Side-chain changes in a nanobody directed at an MmyB-like ligand-binding domain

The target is an MmyB-like transcription regulator ligand binding domain-containing protein, of which this sequence may be a single domain: MSDDERAYAFALSGYGVPLESPDESVTDGLRQLVEAMQPIPAYVRNTRFDILAWNPAIAELFVDYSQLAPHERNTLRLMFLYPPYRTLILNWEEMTRGLLAGFRAAMAQAPDKAPFLALVEDIAAHSEEFRQS

The starting binder is a nanobody (VHH): QVQLQESGGGLVQAGGSLRLSCAASGSSSSFNVMGWYRQAPGKQREFVAISANKATRYAGSVKGRFTISRDNAKNTVYLQMNSLEPEDTAVYYCNVYKGYTEYWGQGTQVTVSA

The predicted pose of the binder on its target:
């Protein structure tokens, strides 16, 4: 199973294949793989949880990410700074707890923590709840 | 400038039905999220229903009685309210998001008589 095919398998289980760093780009092959998965929802994210590529099927579930600016396409940012997620996601508190644990683990392993800290600073400037968590 | 126009409110007997509409104008693009909130006199504004593209969610007090729907070609969201109870009396507000920017309508009065 190629790396692109592995991304399909993880997206079917609800896990996207993470790119290794926040500045890594999505290959054309991976974009084509995600598109080919339709009607199964699929997306690509990096270790900072930026949403980098997606298919129409996942956009139809909640939010069409094409309608957000690139810096707004981040799962952690959406959980704290996009009030509709708070309303739409039934177990928001449990899901954000898991997301924060994953984010902290990724930051701890990262050789360059600056992109992670920049995201933390951005969310903390706009969310009291995030500052307390 | 985005403008929201609610309509369909009024007076109805308990057990009756109303359909609210909210048309969004002043934007060429569609909205990610559209929803309904309500505020009764002396109470805080409370969530009623929300619609993303396909996902919907309802407040527990209205689930099974109210249905949210959208017409994206018209940038319009609807709230079908069935089996109305006096407790549903409130001003109903349309709420939409374009990106992270939130917009509110002026509200439409719904009054349910016993």
């Amino acid at each position: 199973m190629s790396d692109d095919e592995r991304a399909y398998a993880f997206a079917l289980s609800g896990y996207g294949v993470p790119l290794e760093s926040p500045d890594e780009s999505v290959t054309d092959g991976l974009r084509q793989l995600v598109e080919a998965m339709q009607p199964i929802p699929a997306y690509v994210r990096n270790t900072r949880f930026d949403i980098l590529a997606w298919n129409p099927a996942i956009a139809e579930l909640f939010v069409d990410y094409s309608q957000l600016a690139p810096h707004e396409r981040n799962t952690l940012r959406l959980m704290f700074l996009y009030p509709p997620y708070r309303t739409l996601i039934l177990n928001w508190e449990e899901m954000t707890r898991g997301l924060l644990a994953g984010f902290r683990a990724a930051m701890a392993q990262a050789p360059d923590k600056a992109p992670f800290l920049a995201l933390v600073e951005d969310i903390a400037a706009h969310s009291e709840e995030f500052r307390q968590s | 400038q985005v403008q929201l126009q609610e309509s369909g409110g009024g007076l109805v007997q308990a057990g009756g039905s109303l359909r609210l509409s909210c048309a969004a104008s002043g934007s060429s693009s569609s909205f990610n999220v559209m929803g309904w909130y309500r505020q009764a006199p002396g109470k805080q504004r409370e969530f009623v229903a929300i619609s993303a593209n396909k996902a919907t969610r309802y407040a527990g007090s209205v689930k099974g009685r109210f249905t949210i729907s959208r017409d994206n070609a018209k940038n319009t969201v609807y709230l079908q309210m069935n089996s109305l109870e006096p407790e549903d009396t409130a001003v109903y507000y349309c709420n939409v998001y374009k990106g992270y920017t939130e917009y509110w309508g002026q509200g439409t009065q719904v009054t349910v008589s016993a």

Residues are numbered sequentially along each chain, without an antibody numbering scheme. The site spans helices and loops of the target. Its stretch from E60 to Q67 faces the binder's CDR1 and CDR2, while L68, E72, R77, L78, L81 and Y82 surround Y100 of CDR3. A largely nonpolar patch of target P83, P84, T87, L88 and L90 meets binder V33, F47, I50, R57 and Y97.

No experiment stands behind these structures or binding outcomes; all are predictions. Each design is made from, and compared with, the best design so far, called the parent. All changes are to the binder.

(1) A55Y, in CDR2, leaves predicted binding about the same. The alanine touches target F62 and forms a main-chain hydrogen bond with L61. Tyrosine gives these up and lies against target D4, A7, Y8 and L61, so the larger ring seems to trade one set of contacts for another. The parent is kept.

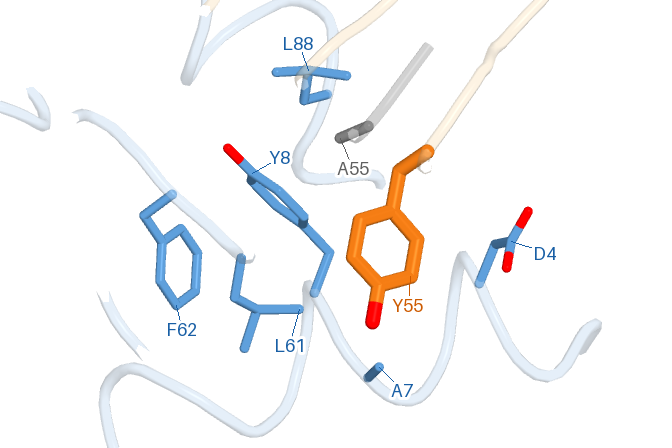
A55Y with target D4, A7, Y8, L61 and F62; in the close-ups the old side chain is gray, the new one orange and target residues blue. The close-ups each come from a single predicted structure, whose polar contacts are dashed; some don't hold up in repeat predictions, and the text doesn't count them.

(2) Y100M, in CDR3, ranks level with the parent and is not adopted. Tyrosine contacts target L68, E72, L78, L81 and Y82, and hydrogen-bonds to R77 and the E72 backbone. Methionine loses those bonds and L78 but still reaches the rest. A long, nonpolar side chain can apparently stand in for the ring.

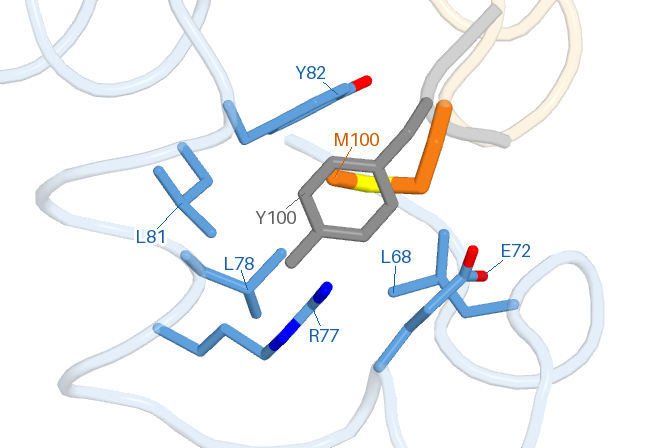
Y100M with target L68, E72, R77, L78, L81 and Y82.

(3) S30A, in CDR1, makes no appreciable difference to predicted binding. The serine's hydrogen bond to target Q67 gives way to one involving the backbone, which suggests that the hydroxyl is dispensable. Serine stays.

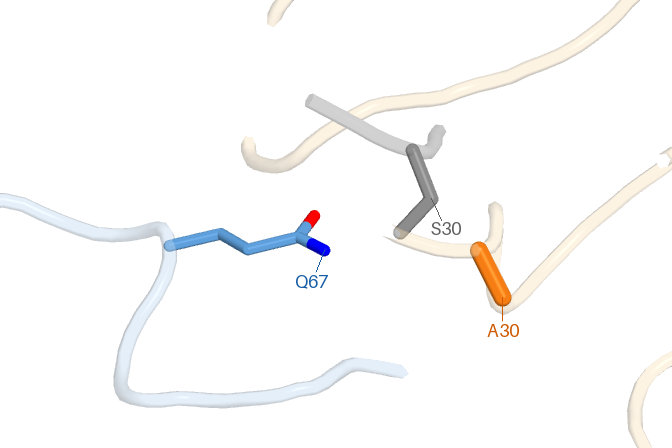
S30A beside target Q67.

(4) R57N in CDR2 and Y97F in CDR3 together give a poorer predicted binder, and both are discarded. Asparagine keeps the hydrogen bond to the target's T87 backbone but lacks arginine's reach to L88 and L90. Phenylalanine rests on target P83 and P84 as tyrosine does. The lost leucine contacts offer a plausible explanation, although the two changes cannot be separated.

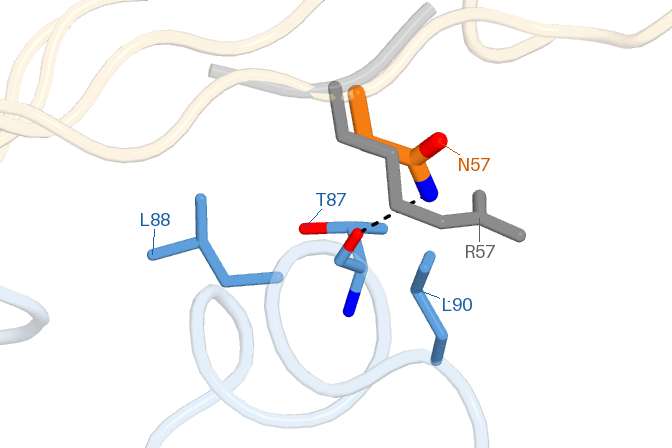
R57N with target T87, L88 and L90.

(5) With I50R in CDR2 and Y100F in CDR3, the design is predicted to bind worse, so the parent stands. Arginine keeps isoleucine's contacts with target P84 and L88 and hydrogen-bonds to T87, but brings a charge onto a mostly nonpolar surface. Phenylalanine occupies the tyrosine's pocket without the hydrogen bond to target R77. Since methionine also lacks that bond at no evident cost, I50R is the likelier cause, though it is not tested alone.

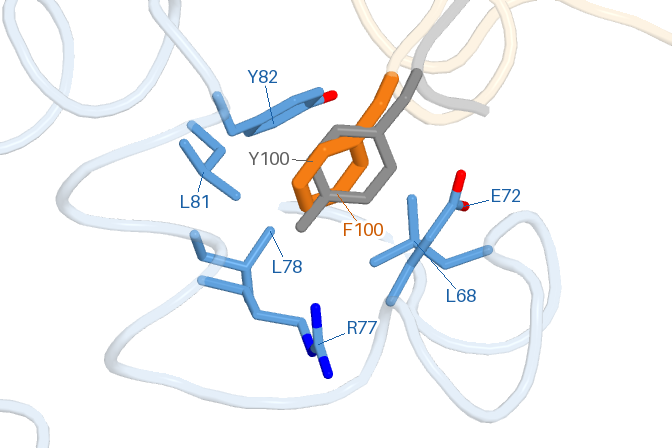
Y100F with target L68, E72, R77, L78, L81 and Y82.

(6) N53R, in CDR2, ranks about the same as the parent. Asparagine touches target E60 and hydrogen-bonds to the A59 backbone, whereas arginine lies against F62 and makes no salt bridge with E60. Both keep a main-chain hydrogen bond with F62, which may explain the tolerance. The change is dropped.

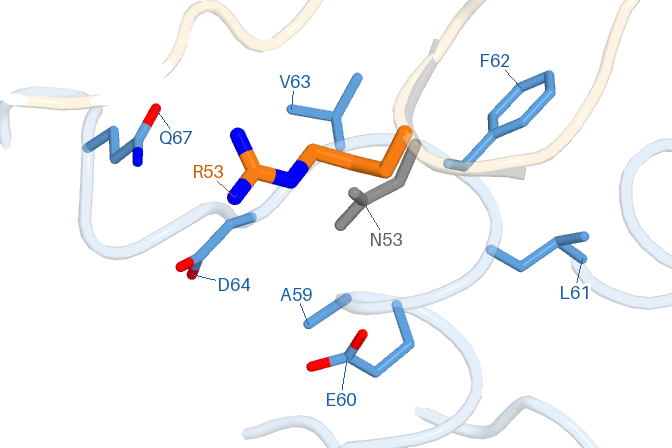
N53R with target A59, E60 and F62.

(7) Y97L, in CDR3, is predicted to impair binding severely and is rejected. The tyrosine ring lies against target P83 and P84; with leucine, the nanobody cannot be placed reliably, so no new contacts can be described. Aromatic faces stack well on proline rings, and a branched aliphatic side chain may be a poor substitute.

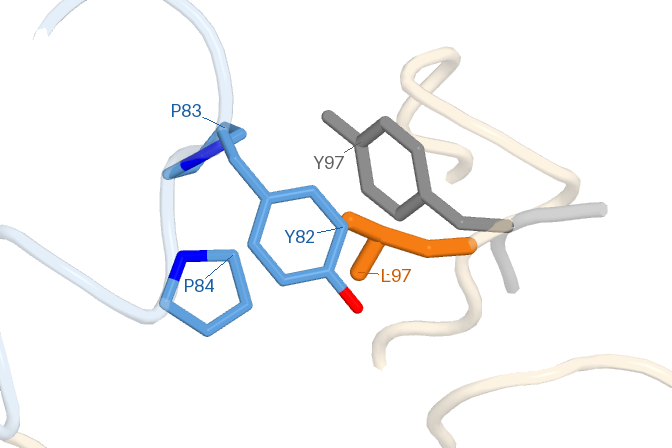
Y97L with target Y82, P83 and P84.

(8) N32S in CDR1 and K98R in CDR3 together give a better predicted binder, which becomes the parent. Asparagine touches target V63 and Q67, with a backbone hydrogen bond to the latter. Serine keeps V63 and hydrogen-bonds to both Q67 and the D64 backbone. Lysine has no consistent target contact, and arginine only grazes Q67. Nearby, binder G99 gains a backbone hydrogen bond to Q67, while CDR2 loses bonds to target A59 and L61. A small polar residue may suit this loop of the target, but neither change can be credited alone.

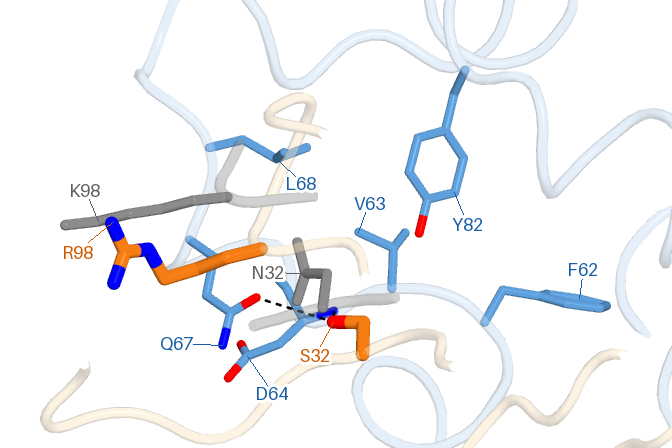
N32S and K98R with target V63, D64 and Q67.

(9) Y100V ranks worse than the new parent and is set aside. Valine touches only target L68 and Y82, losing E72, L78, L81 and the tyrosine's hydrogen bonds. Binder S32 also loses its hold on target V63 and D64. Valine is nonpolar like methionine, but is probably too short to fill the pocket.

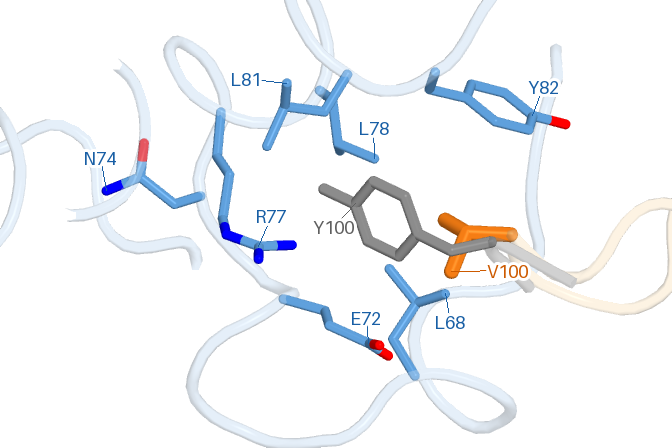
Y100V with target L68, E72, L78, L81 and Y82.

(10) S30N leaves the ranking essentially unchanged, and serine is retained. In this parent, position 30 already bonds to target Q67 by a backbone hydrogen bond, and asparagine preserves it. As with alanine, the identity of the side chain seems to matter little.

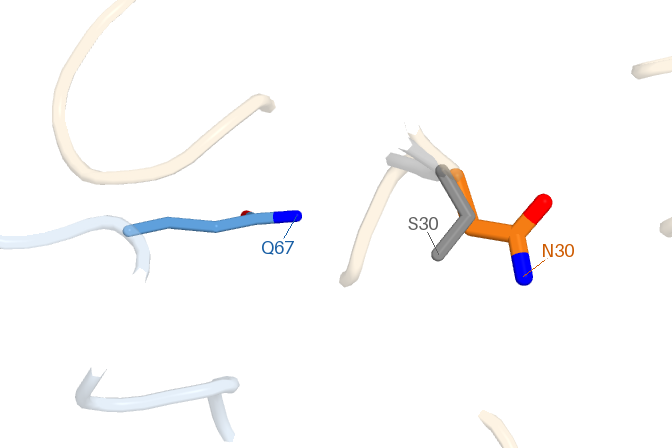
S30N beside target Q67.

(11) Y100T is predicted to bind worse and is not kept. Threonine touches target L68 and Y82 and hydrogen-bonds to E72, but falls short of R77, L78 and L81. The bond from binder S32 to target D64 also disappears. A hydroxyl on a short side chain does not appear to make up for the missing bulk.

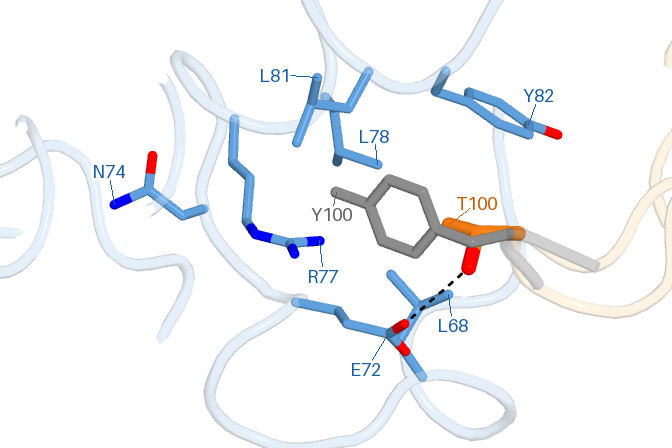
Y100T with target L68, E72, R77, L81 and Y82.

(12) Y100S yields a poorer predicted binder, leaving the parent in place. Serine hydrogen-bonds to target E72 but makes none of the tyrosine's nonpolar contacts, and binder S32 again loses its bond to target D64. The results with valine and threonine point the same way: the pocket appears to need filling.

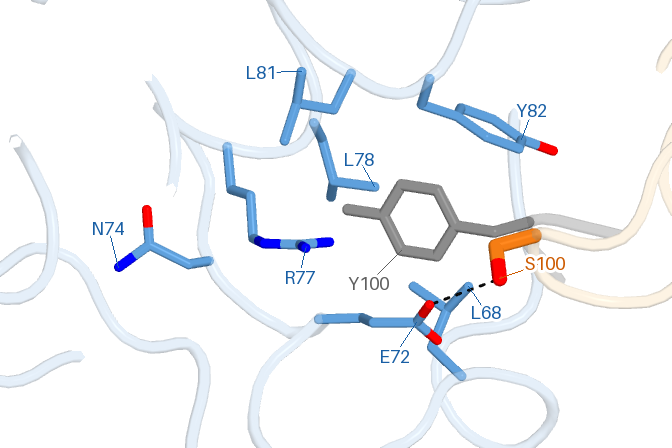
Y100S with target L68, E72, L78, L81 and Y82.

(13) S29N in CDR1 and K54R in CDR2 have no clear joint effect on predicted binding, and neither is carried forward. Serine only brushes target Q67, and asparagine finds no lasting partner. Arginine lies against target E60 and L61 as lysine does, adding a main-chain hydrogen bond with E60. One long, positive side chain seems to serve as well as the other beside this glutamate.

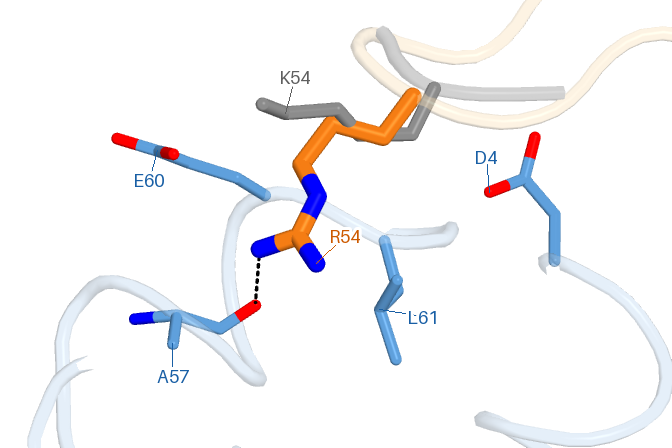
K54R with target E60 and L61.

(14) V33I in CDR1 and G99R in CDR3 produce a design that ranks far worse, and the parent is kept. In the parent, valine touches target P84 and glycine makes a backbone hydrogen bond to Q67. No trustworthy arrangement of the complex emerges with the larger residues. Isoleucine might crowd the proline, or arginine might disturb a loop shape that glycine permits; the result does not distinguish these possibilities.

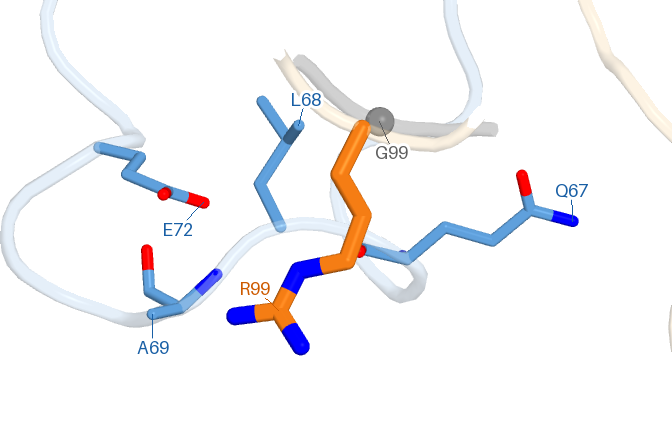
G99R with target Q67, L68, A69 and E72.

(15) R57Y is predicted to impair binding and is discarded. Tyrosine touches target T87 and L90 but loses arginine's contact with L88 and its hydrogen bond to the T87 backbone. Binder K54 also parts from target L61. Asparagine at position 57 likewise misses L88, so arginine's long, flexible chain may be valuable for reaching that leucine.

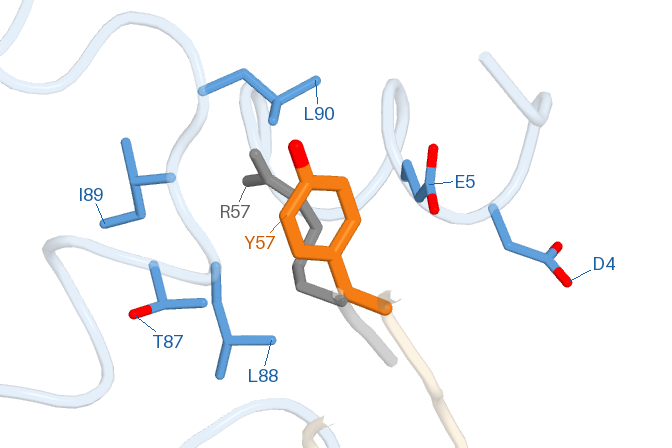
R57Y with target T87, L88 and L90.

(16) I50M is predicted to improve binding, and the design becomes the parent. Methionine meets the same target residues as isoleucine, P84, T87 and L88, so its own contacts do not explain the gain. Around it, binder A52 comes against target L88, and binder R57 against T87. An unbranched, uncharged side chain may let CDR2 settle more closely on this patch.

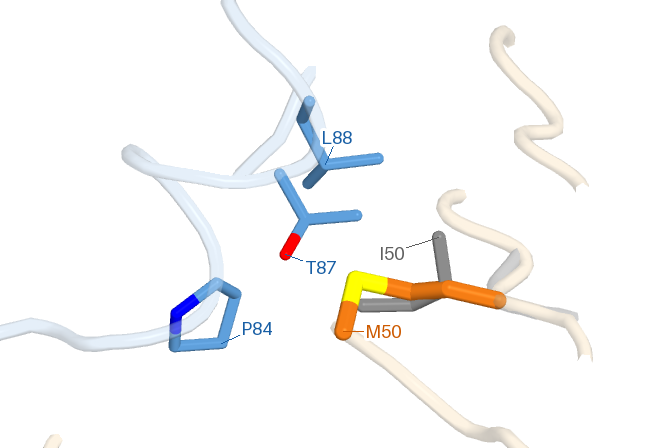
I50M with target P84, T87 and L88.

(17) A55N ranks better and is carried into the parent. Alanine by now only skims target D4 and F62. Asparagine contacts target L61 and L88 and hydrogen-bonds to the backbone of each. Binder N53 and K54 gain main-chain hydrogen bonds with target E60, although binder A52 leaves L88. The compact amide appears to bridge two parts of the site, which the bulkier tyrosine in design 1 does not do.

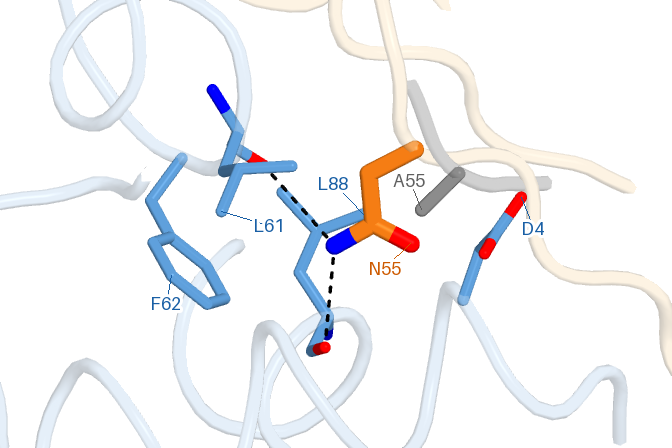
A55N with target D4, L61, F62 and L88.

(18) Y100E is a far poorer predicted binder and is rejected. Glutamate forms a salt bridge with target R77, but sits close to the like-charged E72 and loses the tyrosine's contacts with L68, L78, L81 and Y82. Binder S32 also lets go of target V63 and D64. Charge repulsion and the lost nonpolar contact probably outweigh the new ion pair.

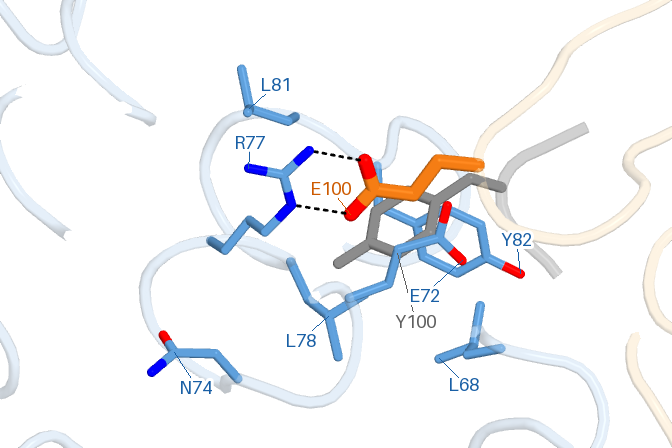
Y100E with target L68, E72, R77, L78, L81 and Y82.

The best design overall is design 17, which carries N32S, K98R, I50M and A55N. It is predicted to bind far better than the starting nanobody, and its interface is modelled with confidence.

Its sequence is: QVQLQESGGGLVQAGGSLRLSCAASGSSSSFSVMGWYRQAPGKQREFVAMSANKNTRYAGSVKGRFTISRDNAKNTVYLQMNSLEPEDTAVYYCNVYRGYTEYWGQGTQVTVSA

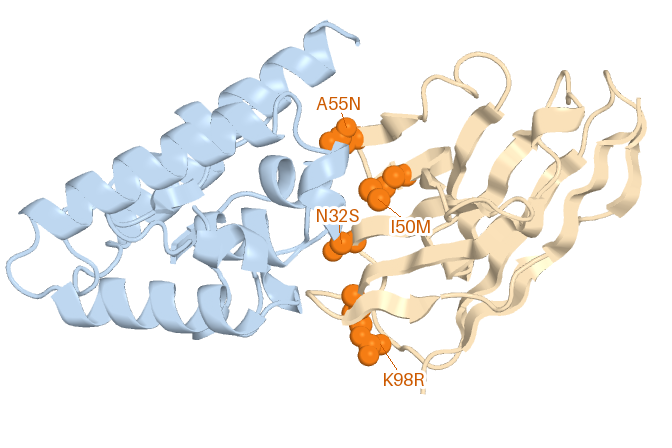
The final complex, with the target pale blue, the binder pale orange and the side chains that differ from the start shown as orange spheres.

For this target, the predictions favor large, uncharged side chains at two CDR3 positions. Binder position 100 needs to fill the pocket between target L68, E72, L81 and Y82, as tyrosine or methionine does; short residues fare worse, and glutamate much worse. Position 97 is best left as tyrosine against target P83 and P84, and leucine should be avoided there.

In CDR2, the predictions favor methionine at 50 against target P84, T87 and L88, arginine at 57 reaching L88, and asparagine at 55 bonding to the backbones of L61 and L88. A long, positive residue at 54 suits target E60. Tyrosine at 57 is disfavored, and arginine at 50 and asparagine at 57 are suspect, though each is seen only with a second change.

Along the target's V63 to Q67 loop, the favored arrangement has serine at binder position 32, tested only together with arginine at 98. Enlarging binder V33 and G99 together is to be avoided, while positions 30 and 53 tolerate the substitutions tried.